Reading the interface of a minibinder for anti-sigma F factor

Our target is anti-sigma F factor from Clostridium botulinum: MYENKMNLEFVSKSQNEAFARVAVAAFIAQLDPTIDEISDVKTAVSEAVTNSIIHGYENKEDGIIKIEVEICDGEVTIEITDNGKGIEDIPKVMEPLYTSRPDLERSGMGFTVMETFMDGLLVESEKEKGTRVRMKKKFNILS

Our starting design is a 63-residue minibinder: MSIREKIAKILRIIIFKLILAKMEVEEDEEKKKKKGYLIIKFNFTKEEKKVMKILLLLYFYLT

Modelled complex:
Amino acid sequence: MYENKMNLEFVSKSQNEAFARVAVAAFIAQLDPTIDEISDVKTAVSEAVTNSIIHGYENKEDGIIKIEVEICDGEVTIEITDNGKGIEDIPKVMEPLYTSRPDLERSGMGFTVMETFMDGLLVESEKEKGTRVRMKKKFNILS
Amino acid sequence: MSIREKIAKILRIIIFKLILAKMEVEEDEEKKKKKGYLIIKFNFTKEEKKVMKILLLLYFYLT
Repeated sequence: MYENKMNLEFVSKSQNEAFARVAVAAFIAQLDPTIDEISDVKTAVSEAVTNSIIHGYENKEDGIIKIEVEICDGEVTIEITDNGKGIEDIPKVMEPLYTSRPDLERSGMGFTVMETFMDGLLVESEKEKGTRVRMKKKFNILS
Repeated sequence: MSIREKIAKILRIIIFKLILAKMEVEEDEEKKKKKGYLIIKFNFTKEEKKVMKILLLLYFYLT
């Protein structure tokens, strides 16, 4: 049974999004993932961190974002937690007609990207308390 | 509006309708009943995710 775990924490500055996705990718490299598998994880982590920065903390740069990555028998679980404003209205955030607001267009796609590029997505949110995103991906360990 | 922009708009609508059809929103009773607490899950099959990924990549290419 192979297990490993890492945690990282950083402030909600936009520069830290690139650091976060690279750090997670570097940690997962121990599973010898394919280029596509790494790319999918990096894309999903980028969307989750961007959601916390832009929507959780509203581009304030003093919010805390925590990432926990756990490996268990070739399955990676990634949890990204913020203490921002949380999700108020799911239909509003996901509604296509809301795309007339360019500042909201990308964020409406974030959960879709996470769900599509990973094997599973669970989102927990409490208004004024923050959001936790849990993503899972099973890696091919044939080498 | 260009043809490219029209196609992108149609794709966005299709993508959102598909994701909404597979989205489940529930309140977690174990975390206490509180106003504003949400759990969001999705019920895509592996094949549906493959199709959705193609649609997303095309949408990003057009925008």

At the site, the binder's second strand runs alongside target strand residues L121 to S125, pairing backbone to backbone. The binder's first helix lies against target M94, M109 and T112, and its second follows the target helix from M109 to F117. Any residue numbered above 63 belongs to the target.

Every structure and outcome here is a computed prediction, with no affinity measurement behind it. We compare each mutant with the reference, meaning the best design so far.

1. The Y37R mutant is predicted to associate with the target about as readily as the reference. On the binder's second strand, the tyrosine hydrogen-bonds to target E124, whereas the arginine rests against E126. One contact with this acidic stretch seems to be worth about as much as the other. We keep the starting design.

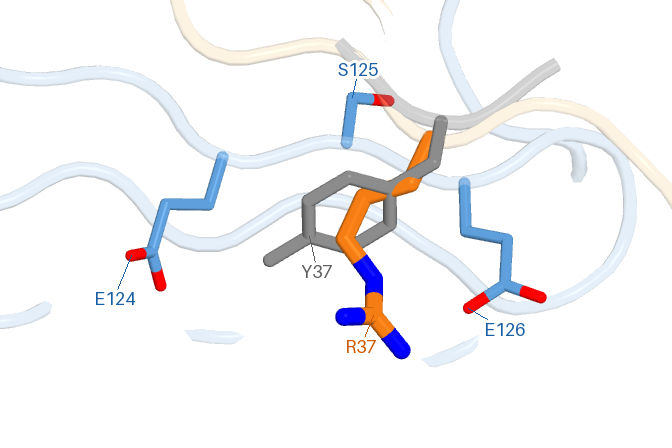
Y37R beside target E124, S125 and E126, with the old side chain gray, the new one orange and target residues blue, as in all close-ups. Throughout, dashed lines are the polar contacts of just the one model drawn; the text follows the consensus of the predictions, so the two can differ.

2. What I40E/F42R does, in the prediction, is reduce binding, and no reliable pose emerges. In the reference, these strand residues cover target I90 and V123, and E115 and L121, respectively. Putting charges on that largely nonpolar surface is probably costly, though we cannot divide the blame. We drop both.

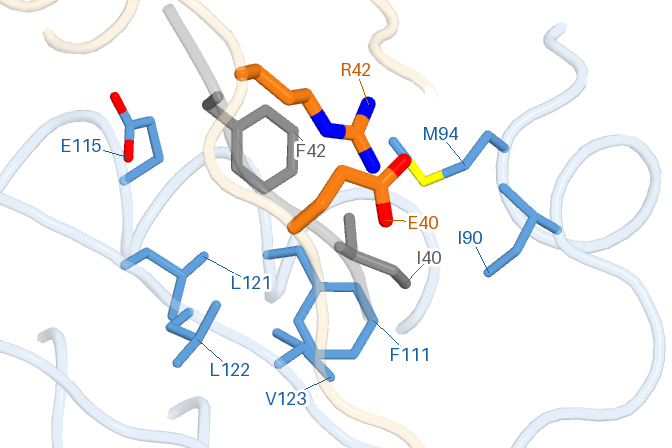
I40E/F42R laid onto the earlier design's pose, near target I90, F111, E115, L121 and V123.

3. Predicted binding after Y37N/K53Q is weaker, and the binder's placement is uncertain. Y37 normally hydrogen-bonds to target E124, while K53, on the second helix, forms a salt bridge with target D40 and lies across T116 and F117. Glutamine cannot supply that charge, but the shorter residue at 37 may matter too. Neither stays.

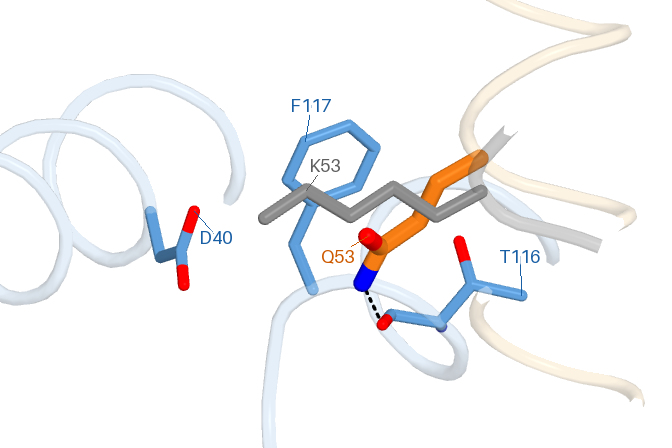
K53Q with target D40, T116 and F117.

4. Binding-wise, the I39T/I40P mutant is predicted to be severely impaired, with no trustworthy pose. Binder I39 only grazes the target, but I40 pairs its backbone with target V123. Proline has no amide hydrogen and fits strands poorly, making it the likelier culprit, although it is not tested alone. The reference stands.

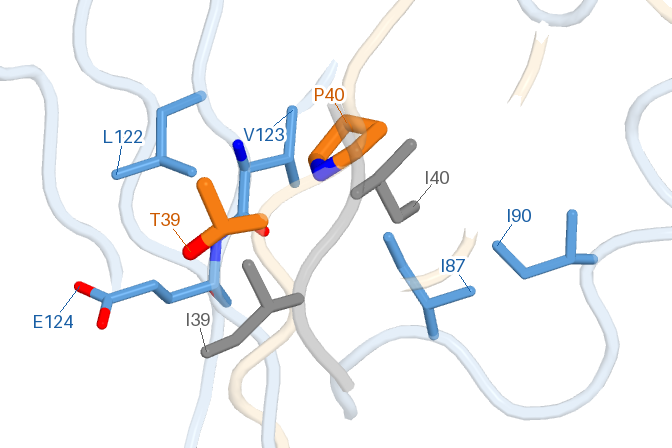
I39T/I40P laid onto the earlier design's pose, near target I87, I90 and L122 to E124.

5. The F60Y mutant shows essentially unchanged predicted binding. Either ring, late in the binder's second helix, sits against target V113, and the hydroxyl finds no new partner. Binder I19 loses touch with target M94 at no evident cost. We keep phenylalanine.

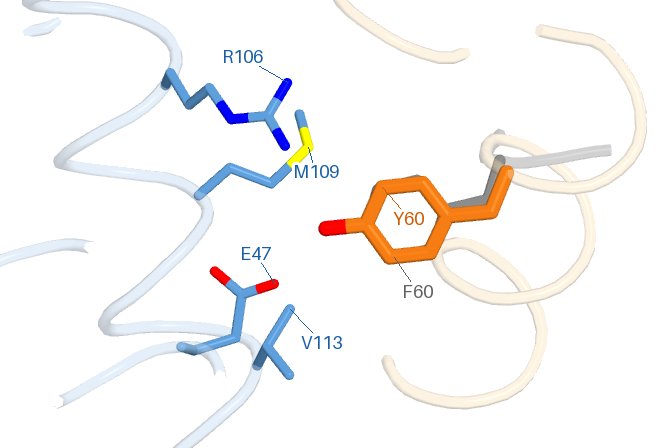
F60Y with target E47, R106, M109 and V113.

6. L38P/K53L, compared with the reference, produces far looser predicted binding and no dependable pose. Binder L38 normally touches target I87 and pairs with the backbone of S125. Proline probably disrupts that pairing, while leucine at 53 cannot form the salt bridge to target D40. Either could be enough, and both are discarded.

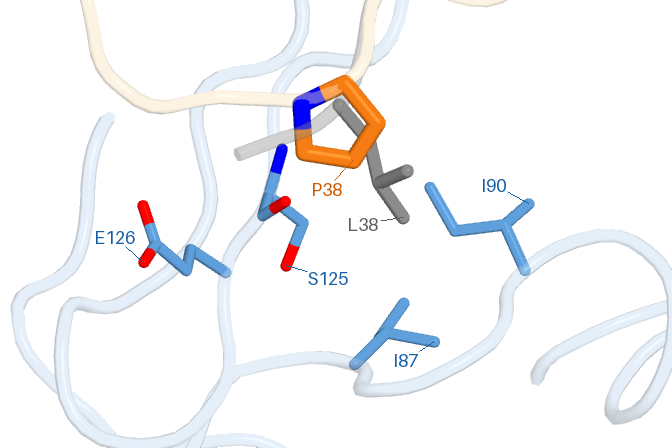
L38P with target I87, I90, S125 and E126.

7. The T63Q mutant is predicted to associate more readily than the reference. Yet neither threonine nor glutamine at the binder's C-terminus makes lasting contact with the target, and binder K49 even loses its hydrogen bond to the backbone of E115. The contacts do not explain this gain. T63Q becomes our reference.

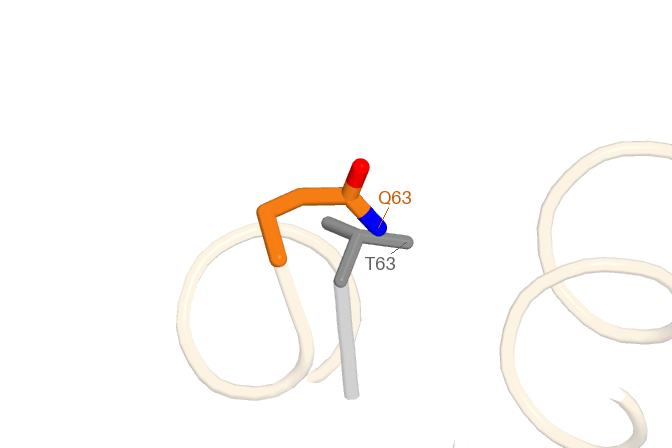
T63Q, with no target residue close enough to be drawn.

8. M23V sharply reduces predicted binding. From the binder's first strand, methionine reaches both target I90 and M94; the shorter, branched valine reaches only M94. Binder I40 and L57 also lose contact with target F111 and F117, respectively. We can infer that a long side chain helps fill this hydrophobic patch, and methionine stays.

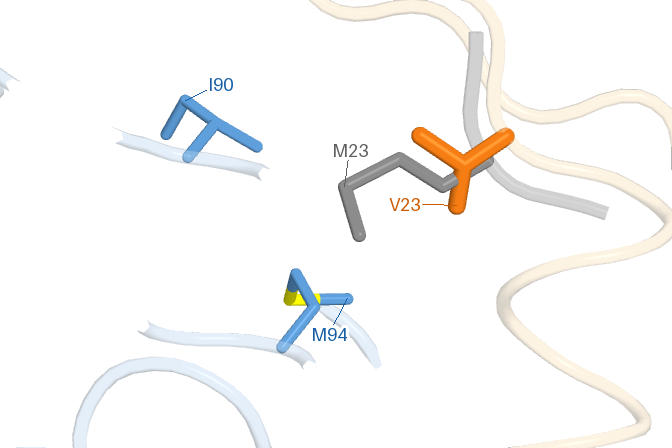
M23V with target I90 and M94.

9. Binding after K49H/M52R is predicted to be much weaker, and the pose is unresolved. On the second helix, K49 forms a salt bridge with target E115 and a hydrogen bond to the D119 backbone, while M52 covers T112 and T116. Histidine is shorter and mostly neutral, and arginine brings charge into a snug contact, so both are plausible causes. We take neither.

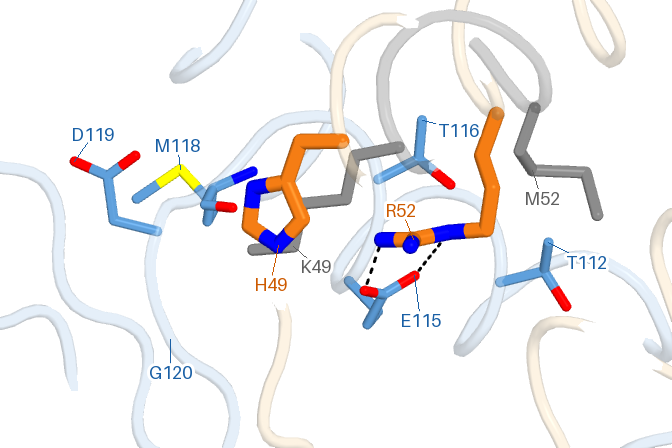
K49H/M52R with target T112, E115, T116 and M118 to G120.

10. The L38F mutant is impaired in its predicted binding. The backbone pairing with target S125 survives, as does contact with I87, but the ring leans toward E88 and P91 and gives up leucine's close fit against S125. Perhaps this strand position suits a more compact side chain. Leucine remains.

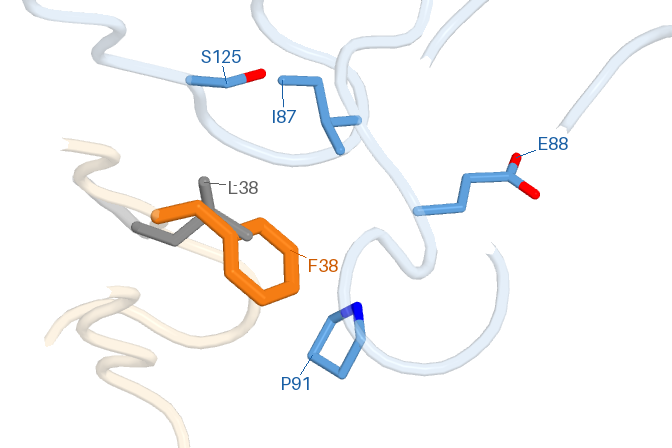
L38F with target I87, E88, P91 and S125.

11. The F42L mutant shows reduced predicted binding. The binder's phenylalanine spans target F111, E115 and L121; leucine keeps F111 and E115 and picks up T112, but loses L121. Binder K49 gains hydrogen bonds to the target backbone, apparently too little to make up for the ring. We retain F42.

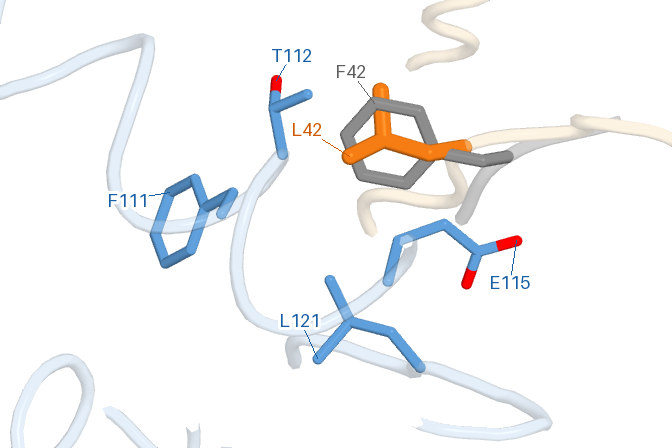
F42L with target F111, T112, E115 and L121.

12. F16G/F42I produces looser modelled binding than the reference. Glycine strips the first helix of a ring that touches target M94, E105 and M109, and may destabilize the helix too. Isoleucine at 42, like leucine, misses target L121. Both probably hurt, though their shares are unknown, and both phenylalanines stay.

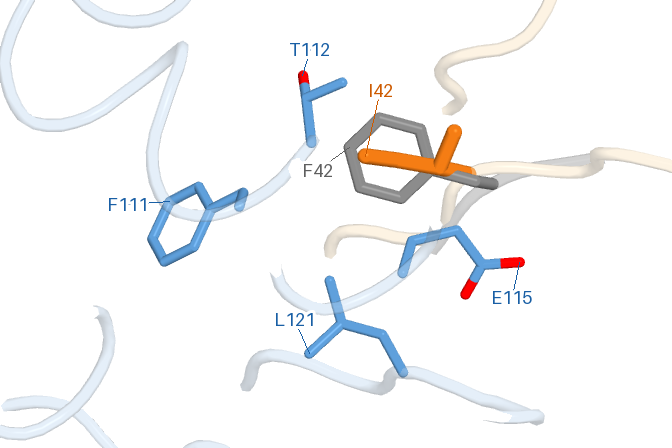
F42I with target F111, T112, E115 and L121.

13. The G36R/I39V mutant is expected to associate about as readily as the reference. In the binder's loop, arginine preserves the backbone hydrogen bond to target K127 and also lies against that residue, while valine on the strand settles against L122. These added contacts seem to buy little, so the reference is unchanged.

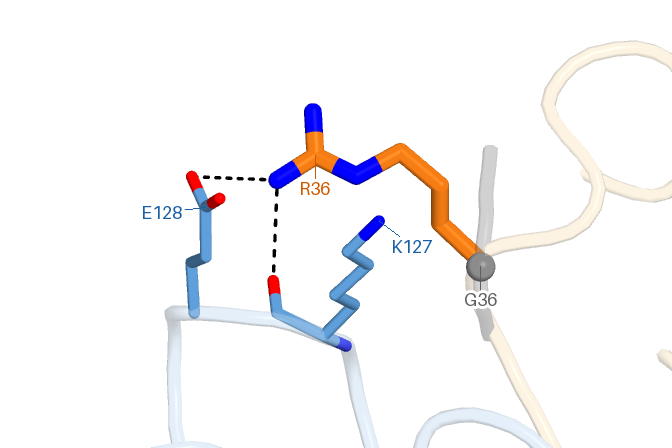
G36R with target K127 and E128.

14. What L20K/K49R does, by prediction, is boost binding. At 20, on the first helix, lysine merely brushes target M94, as leucine does. At 49, arginine keeps the salt bridge with target E115 and spreads against T116 and D119, though the hydrogen bond to the D119 backbone is absent here. Its broader charged group is a plausible source of the gain, but neither substitution is isolated. Both join T63Q in the new reference.

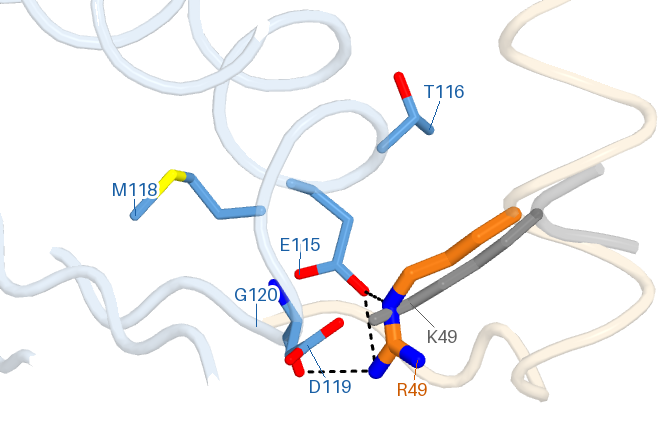
K49R with target E115, T116 and M118 to G120.

15. Predicted binding after K53M is far weaker, and the binder has no convincing placement. Methionine is nearly as long as lysine and could plausibly still touch target F117, but it cannot form the salt bridge to target D40. This single substitution points to the charge, in line with the glutamine and leucine mutants. K53 stays.

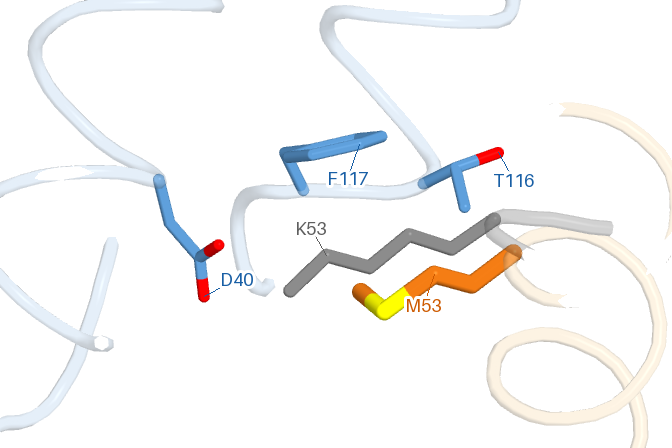
K53M with target D40, T116 and F117.

16. For I40F/F44M, predicted binding is improved. Phenylalanine at 40 keeps the strand pairing and the contacts with target F111 and V123, and extends to I87 and I90. Methionine at 44, in the following loop, touches target E115 as its predecessor does. Elsewhere, binder I13 meets target Y98 and M23 reaches I90. Fuller occupation of the hydrophobic patch is a likely explanation, though we cannot separate the substitutions. This mutant becomes the reference.

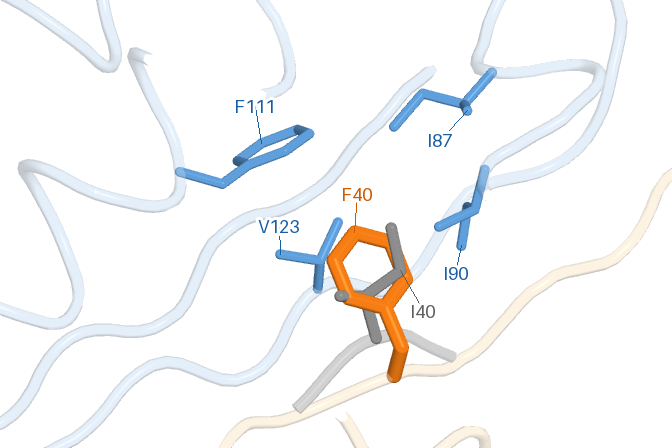
I40F with target I87, I90, F111 and V123.

17. The Y37R/F42L mutant shows greatly reduced predicted binding, and the pose shifts. Arginine forms a salt bridge with target E124 but also comes near the like-charged R134. Leucine retains only E115, losing the ring's contacts with target M94, F111 and L121. Since Y37R alone was neutral and F42L alone harmful in earlier backgrounds, we suspect mainly the lost ring, perhaps compounded by the arginine. Neither is kept.

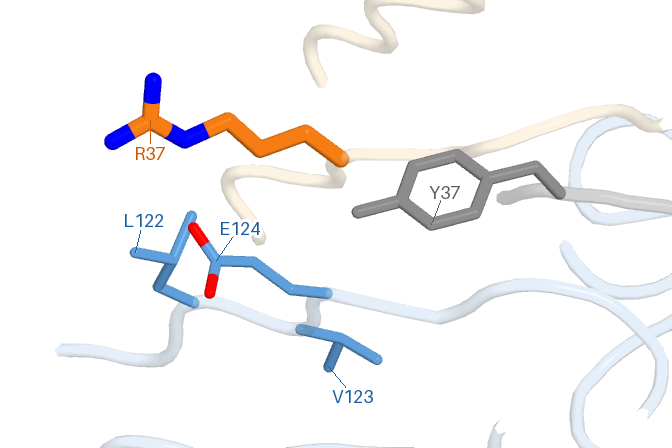
Y37R with target L122, V123 and E124, the old binder laid onto the new pose.

The best design overall is mutant 16, which carries L20K/I40F/F44M/K49R/T63Q and is predicted to bind far better than the start: MSIREKIAKILRIIIFKLIKAKMEVEEDEEKKKKKGYLIFKFNMTKEERKVMKILLLLYFYLQ

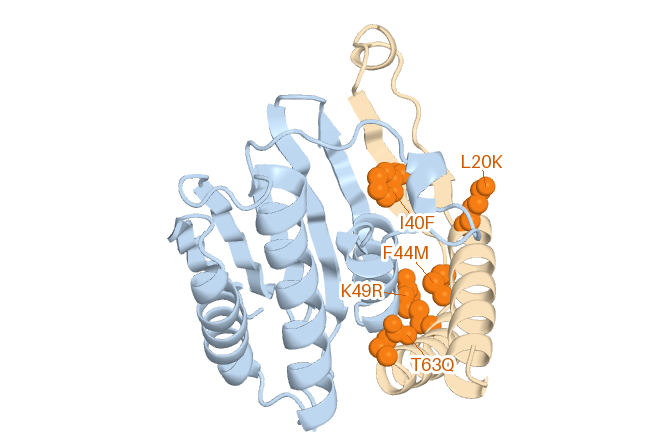
The whole final complex, with the target pale blue, the binder pale orange and side chains that differ from the start as orange spheres.

So what does this target want? The predictions favor a binder strand that pairs through L38 and F40 with target S125 and V123, backed by substantial hydrophobic side chains. That means long methionine at 23 against target I90 and M94, an aromatic ring at 42 against F111 and L121, and probably another at 40. At 38, leucine does better than phenylalanine.

The predictions also favor positive charge on the second helix: lysine at 53 for target D40 and, less firmly established, arginine at 49 for E115. In the confidently modelled final complex, R49 also hydrogen-bonds to the target backbone, and K20 forms a salt bridge with target E95. Binder F16, M52 and L56 supply nonpolar cover along target M109 to T116, while positions 36, 37, 39 and 60 appear to tolerate some change.

Avoid neutralizing 53 or shrinking 23 or 42. On the evidence of paired substitutions, also avoid proline in the pairing strand, charges at 40 and 42, and glycine at 16.